# Side-chain choices in a minibinder for a PaaI family thioesterase

The target is a bacterial thioesterase of the PaaI family, or possibly one domain of it. Its binding site combines a β-strand, the loop leading into that strand and a neighbouring helical surface.

Target sequence: MQQAVGTGLREFFEILDPIGTVHGGYAATLLDSACGCAVHSKLSGRQTYTTLELKVAYLKAITADTGLLRVEGNVQQVGRRAAFAEAEIKDARGRILARETSTLLVMDRPEPGSPGKQPATARLG

Starting minibinder, 63 residues: SLNPPGMIDVRVDPKAGRVIIDLSFAGKKEPPRLRRQGYSRAEVAQQLLDAIFRQWMKALAAN

Predicted structure:
């Protein structure tokens, strides 16, 4: 028995384009989040990043009936100024529904004493 | 679970540079509550992104 689902999570997959599928922009957002998280996990506390470019391939439609989505992000390389990552969205059967490659800029954080902020995408729900 | 409302699970392996985000949904035909309350589709999507971000930060702190 699944636990109770937060309102926002259940309604995510009801954001459909006119043909009854999840809008590609939301799939790209999931893929970009996985790439960014994977790269961030390799960075020091003195570093941050931003996405410079991404390329998404949509292989199969994601619908309300797709069920479980697994988004996997993998770092390919982290250099001094640039990082490269890949991500995939799979269903419960392991079929790849979408994938992305991403290039990220790696930057040094400001000195301690600057106002700290959560990443720009963070919002309280 | 790490997300009691709780359809998002995030696992991070910093040594491998890998993250896995599992999104699990009830799959029901129930009407969306936020849309009945007047929230736009963009606002609903933002709540999902915020929830993913929170689980990501928890996973990083656990490592």
């Amino acid at each position: 028995m699944q636990q109770a689902v937060g309102t926002g999570l259940r309604e995510f997959f009801e954001i459909l384009d006119p043909i009854g599928t999840v809008h590609g922009g939301y799939a790209a957002t999931l893929l970009d989040s996985a790439c960014g998280c994977a790269v961030h996990s390799k960075l020091s506390g003195r570093q941050t990043y931003t996405t410079l470019e991404l390329k998404v391939a949509y292989l199969k439609a994601i619908t309300a009936d797709t069920g479980l989505l697994r988004v996997e992000g993998n770092v390919q390389q982290v250099g001094r100024r640039a990082a490269f990552a890949e991500a995939e969205i799979k269903d419960a059967r392991g079929r790849i529904l979408a994938r992305e490659t991403s290039t990220l800029l790696v930057m040094d954080r400001p000195e301690p004493g600057s106002p700290g902020k959560q990443p720009a995408t963070a919002r309280l729900g | 679970s790490l997300n009691p409302p709780g359809m998002i699970d995030v696992r991070v392996d910093p040594k491998a540079g890998r993250v896995i985000i599992d999104l699990s949904f009830a799959g029901k035909k129930e009407p969306p509550r936020l849309r009945r309350q007047g929230y736009s589709r963009a606002e609903v999507a933002q709540q999902l992104l915020d929830a993913i971000f929170r689980q990501w930060m928890k996973a990083l702190a656990a490592n």

All structures and binding effects here are inferred by computation, not observed in experiments. Each step makes one or two replacements in the binder and is compared with the parent sequence, meaning the best design up to that point.

## Helix 1 and the paired strand

Does R35K damage the interface between this binder and the target?

Prediction: No, binding likely holds. Arg35, in binder helix 1, only grazes the target's Glu11 and Glu14. Lysine keeps the positive charge but finds no lasting partner as the pose shifts, so there seems to be little at stake here. The parent sequence stays.

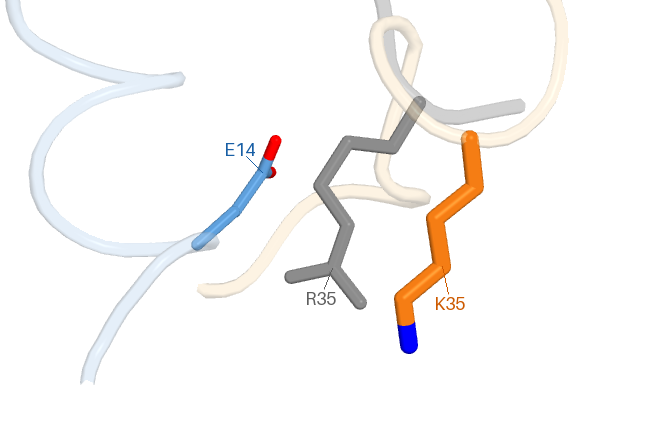
R35K beside target Glu14, with the old side chain in gray, the new one in orange and the target in blue. In every panel, a dashed line is a polar contact in that particular model; only those that persist from model to model count as bonds in the text.

What is the binding outcome of P32R?

Prediction: Improved binding. Pro32 in helix 1 has no stable contact, whereas arginine lies against target Glu11 and forms a salt bridge with it. The binder shifts, pairing its Arg18 with target Glu72 while giving up some packing on target Glu11 and Phe13. The new charge pairs may outweigh that loss. P32R is carried forward.

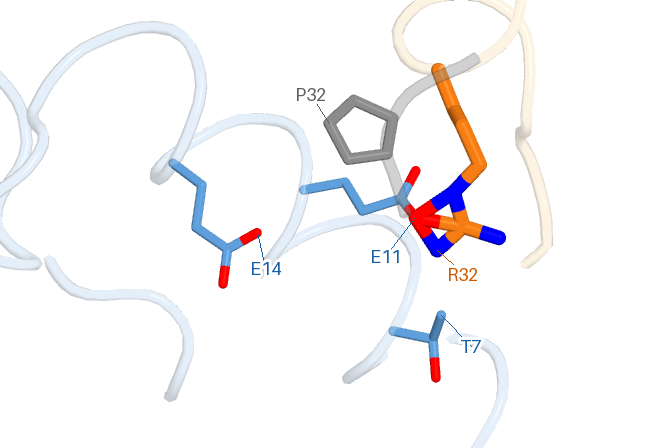
P32R with target Thr7, Glu11 and Glu14.

Does the variant with I20V and D50N retain less affinity than the parent sequence?

Prediction: No, it is expected to retain about the same. On binder strand 2, Ile20 rests against target Arg70. Valine, also β-branched and suited to strands, keeps that contact and touches target Glu72 in a shifted pose. Binder position 50 engages the target as neither aspartate nor asparagine. Neither replacement is kept.

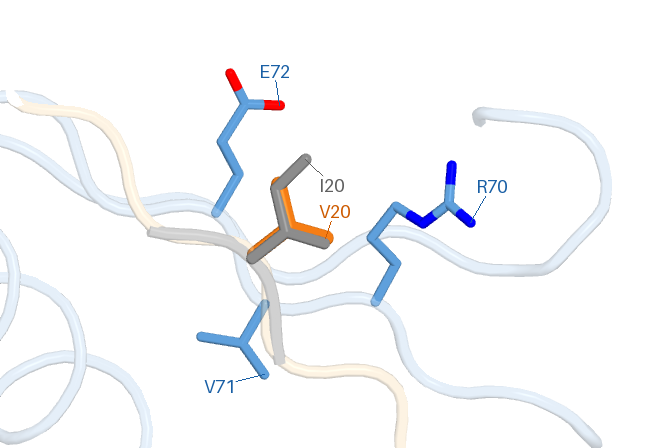
I20V with target Arg70, Val71 and Glu72.

How would L23Y change the interaction with the target?

Prediction: It would weaken it. Binder Leu23 nestles against target Leu30 and Leu69, and its backbone hydrogen-bonds to that of Leu69. The tyrosine variant cannot be placed reliably, so its contacts are unknown, but a larger ring with a polar tip may fit this nonpolar spot poorly. Leucine stays.

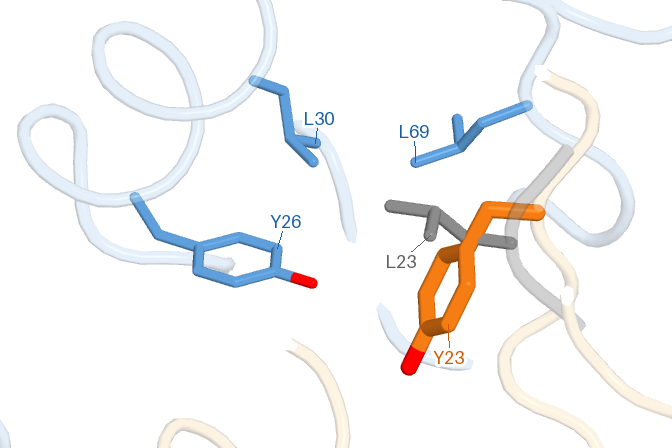
L23Y with target Tyr26, Leu30 and Leu69.

Is I21W harmful or helpful?

Prediction: Harmful, apparently. Binder Ile21 pairs its backbone with target Val71 and sets its side chain against target Ala34. With tryptophan, no trustworthy pose emerges. The bulky indole plausibly lacks room where the target's strand meets its helix. Isoleucine stays.

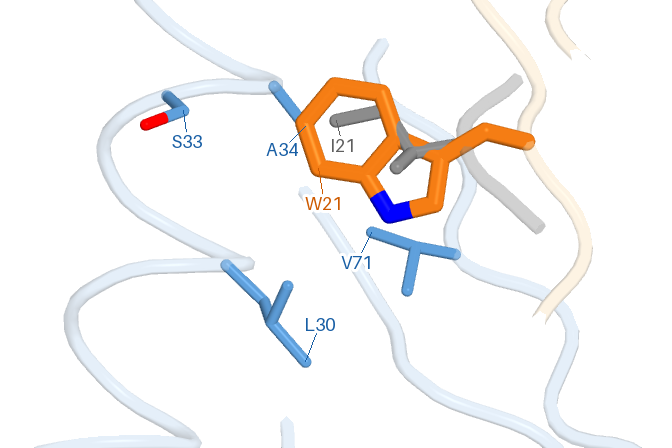
I21W with target Leu30, Ser33, Ala34 and Val71.

## Helix 2 and the flanks of the interface

Would R41H damage the interface?

Prediction: No, it likely benefits binding. Arg41 in binder helix 2 skims target Glu14 and Pro18, and histidine sits just as lightly by His23 and Tyr26. The gain may come from the accompanying shift, which brings binder Val44, Leu48 and Leu49 onto target Tyr26, Leu30 and Ser33, respectively, although binder Pro14 and Val19 lose some contacts. R41H joins the parent sequence.

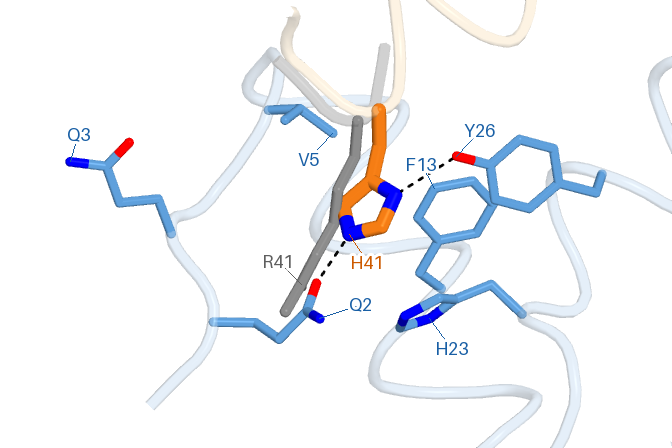
R41H near target Phe13, His23 and Tyr26, with the old binder laid onto the new pose.

What happens to binding with D22Q and H41T together?

Prediction: Greatly impaired binding. Binder Asp22 forms a salt bridge with target Arg70, which neutral glutamine reduces to a hydrogen bond and packing. Binder Thr41 leaves the histidine's neighbours for target Ile15 and Leu16, hydrogen-bonding to the Ile15 backbone, and the helix 2 packing gained with R41H disappears. Either replacement could be responsible, and both are dropped.

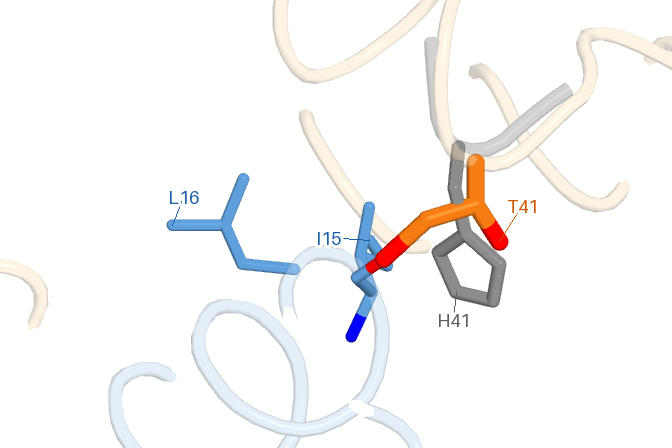
H41T with target Ile15 and Leu16, the old binder superimposed on the new pose.

Does the variant with A45Y and F53L retain less affinity than the parent sequence?

Prediction: Yes, its modelled affinity is lower. Binder Ala45 lies against target Tyr26; tyrosine keeps that contact and adds packing and a hydrogen bond with Thr29. Binder position 53 trades target His40 for Thr121. Meanwhile, binder Val44, Leu48 and Leu49 come off target Tyr26, Leu30 and Ser33. The large tyrosine may prop the helix away, though its effect cannot be separated from that of F53L. Neither is kept.

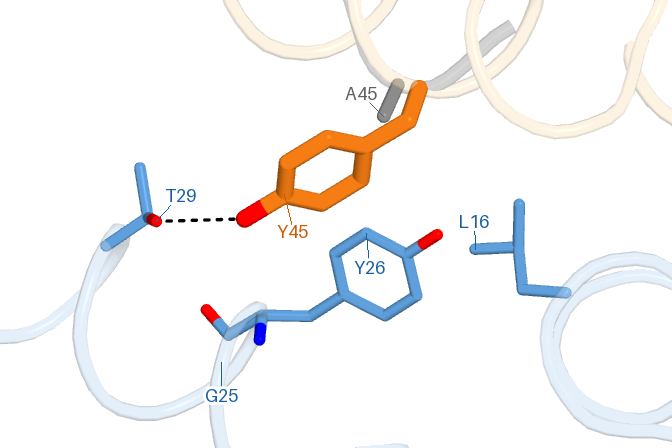
A45Y with target Leu16, Gly25, Tyr26 and Thr29, the old binder laid onto the new pose.

How would A26N change the interaction?

Prediction: It would weaken it. Neither alanine nor asparagine at this helix 1 position holds a steady contact, so the local contacts do not explain the result. The effect may be indirect: the pose shifts, and binder Leu49, Phe53 and Trp56 lose interactions with target Ser33, His40 and Ser41, respectively. Alanine stays.

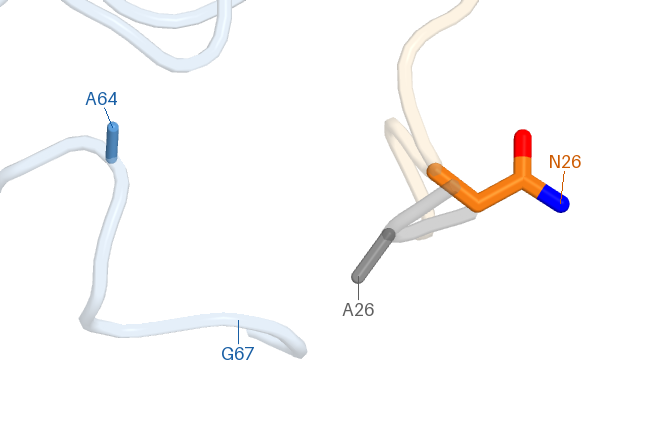
A26N with target Ala64 and Gly67.

Is combining A42E with L49R harmful or helpful?

Prediction: Helpful, apparently. Binder Ala42 has no regular partner, and glutamate only brushes target Gln2. Binder Leu49 contacts target Thr29 and Ser33, while arginine keeps just Thr29 in a shifted pose. Arginine's long stem can pack while its charged tip stays in water, but the contacts neither explain the gain nor assign it to one replacement. Both are carried forward.

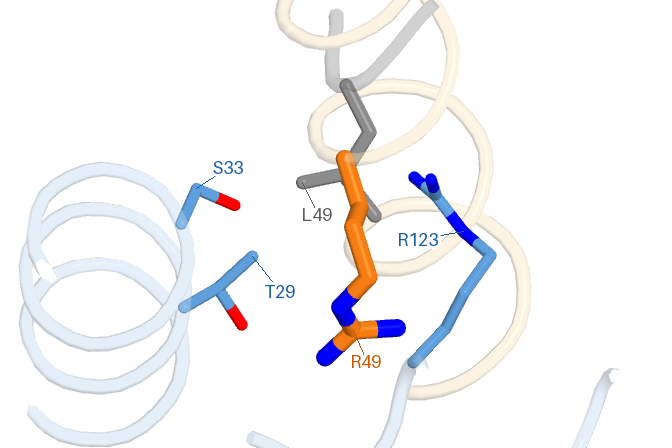
L49R with target Thr29, Ser33 and Arg123.

Does R11E damage the interface?

Prediction: No, binding likely holds. Arg11 on binder strand 1 sits near the like charge of target Arg70. Glutamate removes that potential repulsion but makes no lasting contact, and binder Phe25 slips off target Leu69. The repulsion may be mild, or its relief offset by the lost packing. The parent sequence is unchanged.

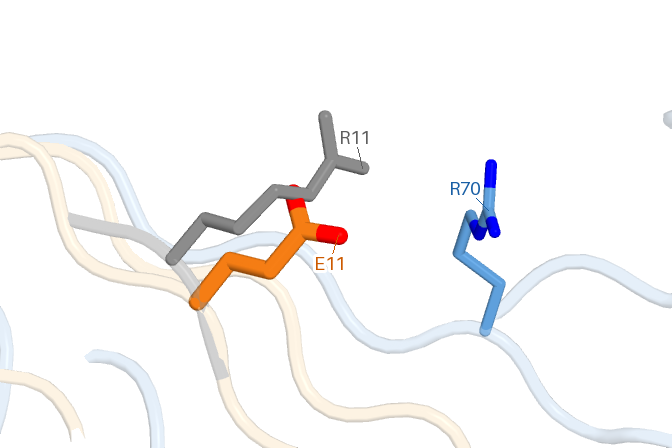
R11E with target Arg70.

What is the binding outcome of I52Q?

Prediction: Severely impaired binding. Ile52 in helix 2 rests on target Ser33. Glutamine instead lies against target Tyr26 and hydrogen-bonds to it, with the binder in a different pose altogether. A nonpolar side chain here probably helps seat the helix, a role the new hydrogen bond does not fill. Isoleucine stays.

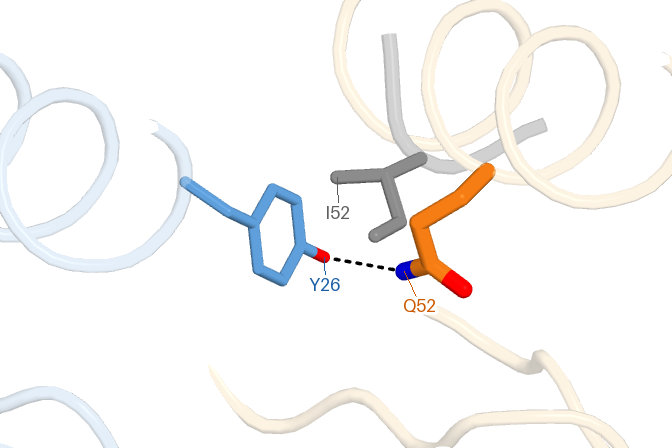
I52Q with target Tyr26, the old binder superimposed on the new pose.

Does the variant with F25E and W56F retain less affinity than the parent sequence?

Prediction: No, it is expected to hold more. Binder Phe25 leans on target Leu69, whereas glutamate lightly meets the loop at Gly67 and Leu68. At binder position 56, phenylalanine gives up tryptophan's hydrogen bonds to target Ser41 and the Cys37 backbone, but packs against Cys37, His40 and Ser41. Binder Lys28 also gains a hydrogen bond to the target's Gly67 backbone, and binder Leu60 reaches Ser41. The shifted pose may suit both patches better, though neither replacement can be credited alone. Both are kept.

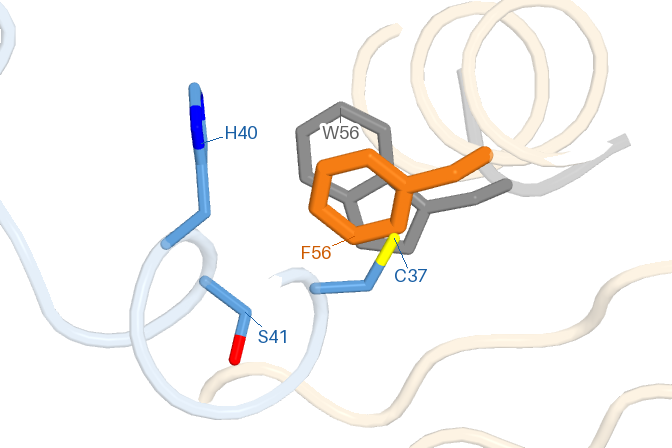
W56F with target Cys37, His40 and Ser41.

How would R54Y change the interaction?

Prediction: It likely wouldn't change it. Neither arginine nor tyrosine at this helix 2 position keeps in touch with the target, which probably explains why exchanging a charge for a ring matters so little. Arginine stays.

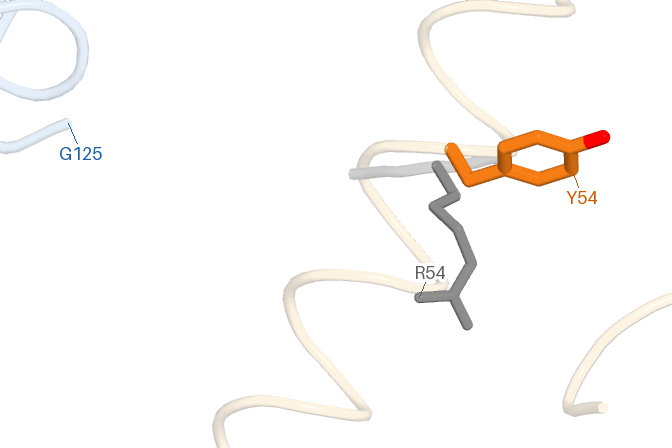
R54Y with target Gly125.

Is Q47M harmful or helpful?

Prediction: Neither, apparently. Binder Gln47 has no steady target partner, and methionine finds none either, so its added hydrophobicity seems to go unused. The replacement is not kept.

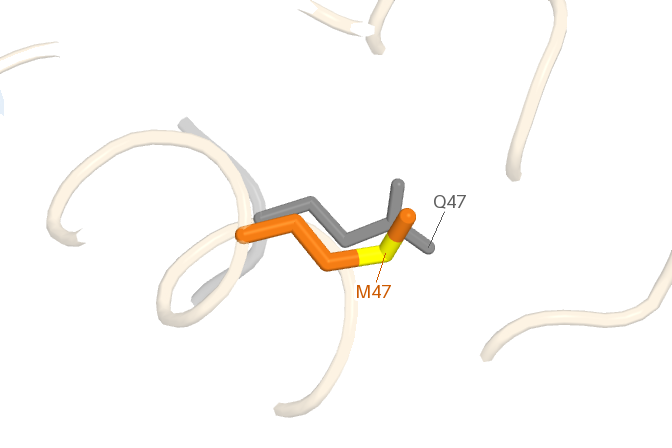
Q47M, with no target residue close enough to be drawn.

## Side chains facing the target's helical surface

Would I21V damage the interface?

Prediction: No, binding likely holds. Valine preserves the backbone hydrogen bond to target Val71 and packs against that residue, where isoleucine meets Ala34. As the pose shifts, binder Lys28 gains a hydrogen bond to the backbone of target Ala64. Position 21 thus seems to tolerate trimming better than the bulk of tryptophan. The parent sequence keeps isoleucine.

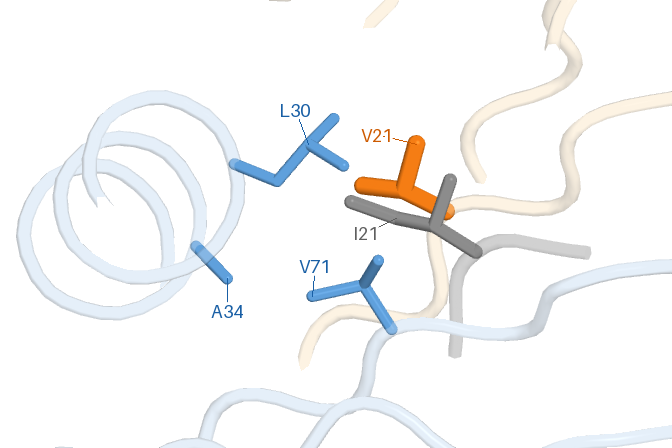
I21V with target Leu30, Ala34 and Val71.

What does V19N do to binding?

Prediction: Essentially unchanged binding. Binder Val19 sits against target Cys37 and Ala38. Asparagine exchanges that packing for a hydrogen bond to the backbone of target Ala34, while strand pairing with target Gly73 persists. The new bond may offset the losses, which include binder Arg18 on target Glu72 and binder Leu60 on target Ser41. Valine stays.

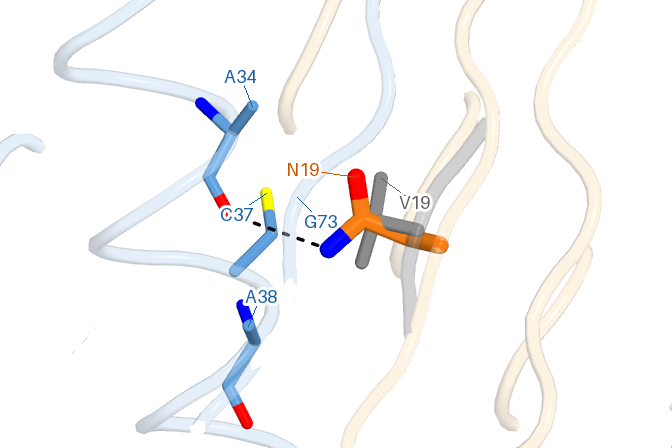
V19N with target Ala34, Cys37, Ala38 and Gly73.

Does the P31M variant retain less affinity than the parent sequence?

Prediction: No, its computed affinity is higher. Both proline and methionine at this helix 1 position lie against target Tyr26. Flexible methionine may fit the aromatic ring better, and removing proline may let the backbone relax. Binder Asp22 also gains packing on target Leu68, and binder Glu25 hydrogen-bonds to the backbone of target Gly67. P31M is kept.

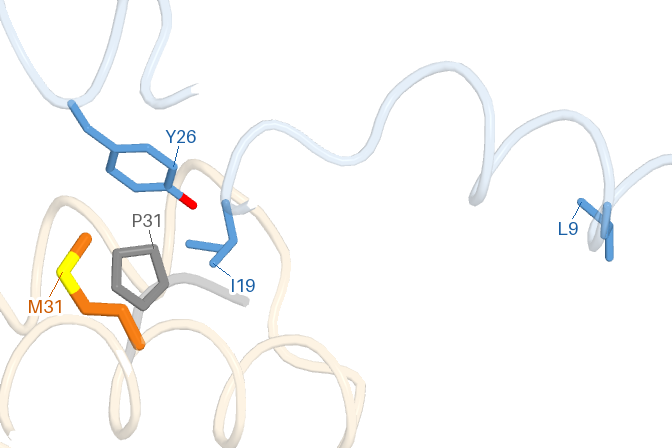
P31M with target Leu9, Ile19 and Tyr26.

## The whole interface

The best design overall carries F25E, P31M, P32R, R41H, A42E, L49R and W56F. It is predicted to bind far better than the start, and its interface is modelled with confidence.

Final sequence: SLNPPGMIDVRVDPKAGRVIIDLSEAGKKEMRRLRRQGYSHEEVAQQLRDAIFRQFMKALAAN

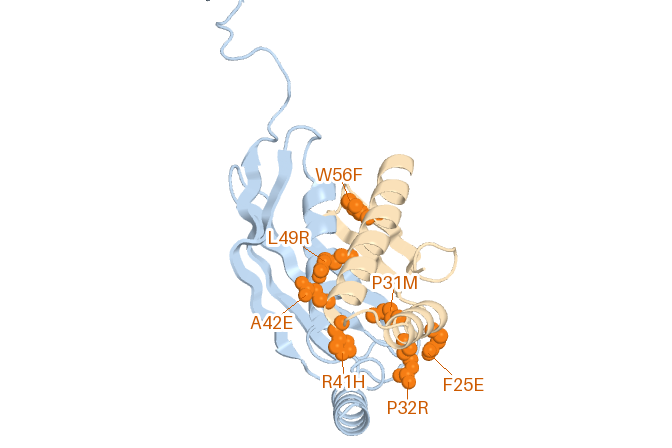
The final complex, with the target in pale blue, the binder in pale orange and the side chains that differ from the start as orange spheres.

What does this target want from a binder?

The predictions favor a strand that pairs with the target's own, joining the backbones of binder Gly17, Val19, Ile21 and Leu23 to target Val75, Gly73, Val71 and Leu69. They favor leucine at binder position 23 and isoleucine or valine at 21, while 19 also accepts asparagine. An acidic residue at 22, opposite target Arg70, looks worth keeping, though it is never changed alone.

Around target Tyr26, they favor binder Met31 and His41, alongside the small Val44 and Ala45. Binder Leu48, Arg49 and the nonpolar Ile52 cover target Thr29, Leu30 and Ser33, while binder Phe53, Phe56 and Leu60 supply hydrophobic packing around target Cys37, His40 and Ser41. Arginine is preferred to proline at binder position 32, although its salt bridge is absent from the final model.

The predictions argue against large aromatics at binder positions 21 and 23, glutamine at 52, asparagine at 26, and the pairs D22Q with H41T and A45Y with F53L. Across the series, an added hydrogen bond seems to count for less than keeping the strand paired and helix 2 seated.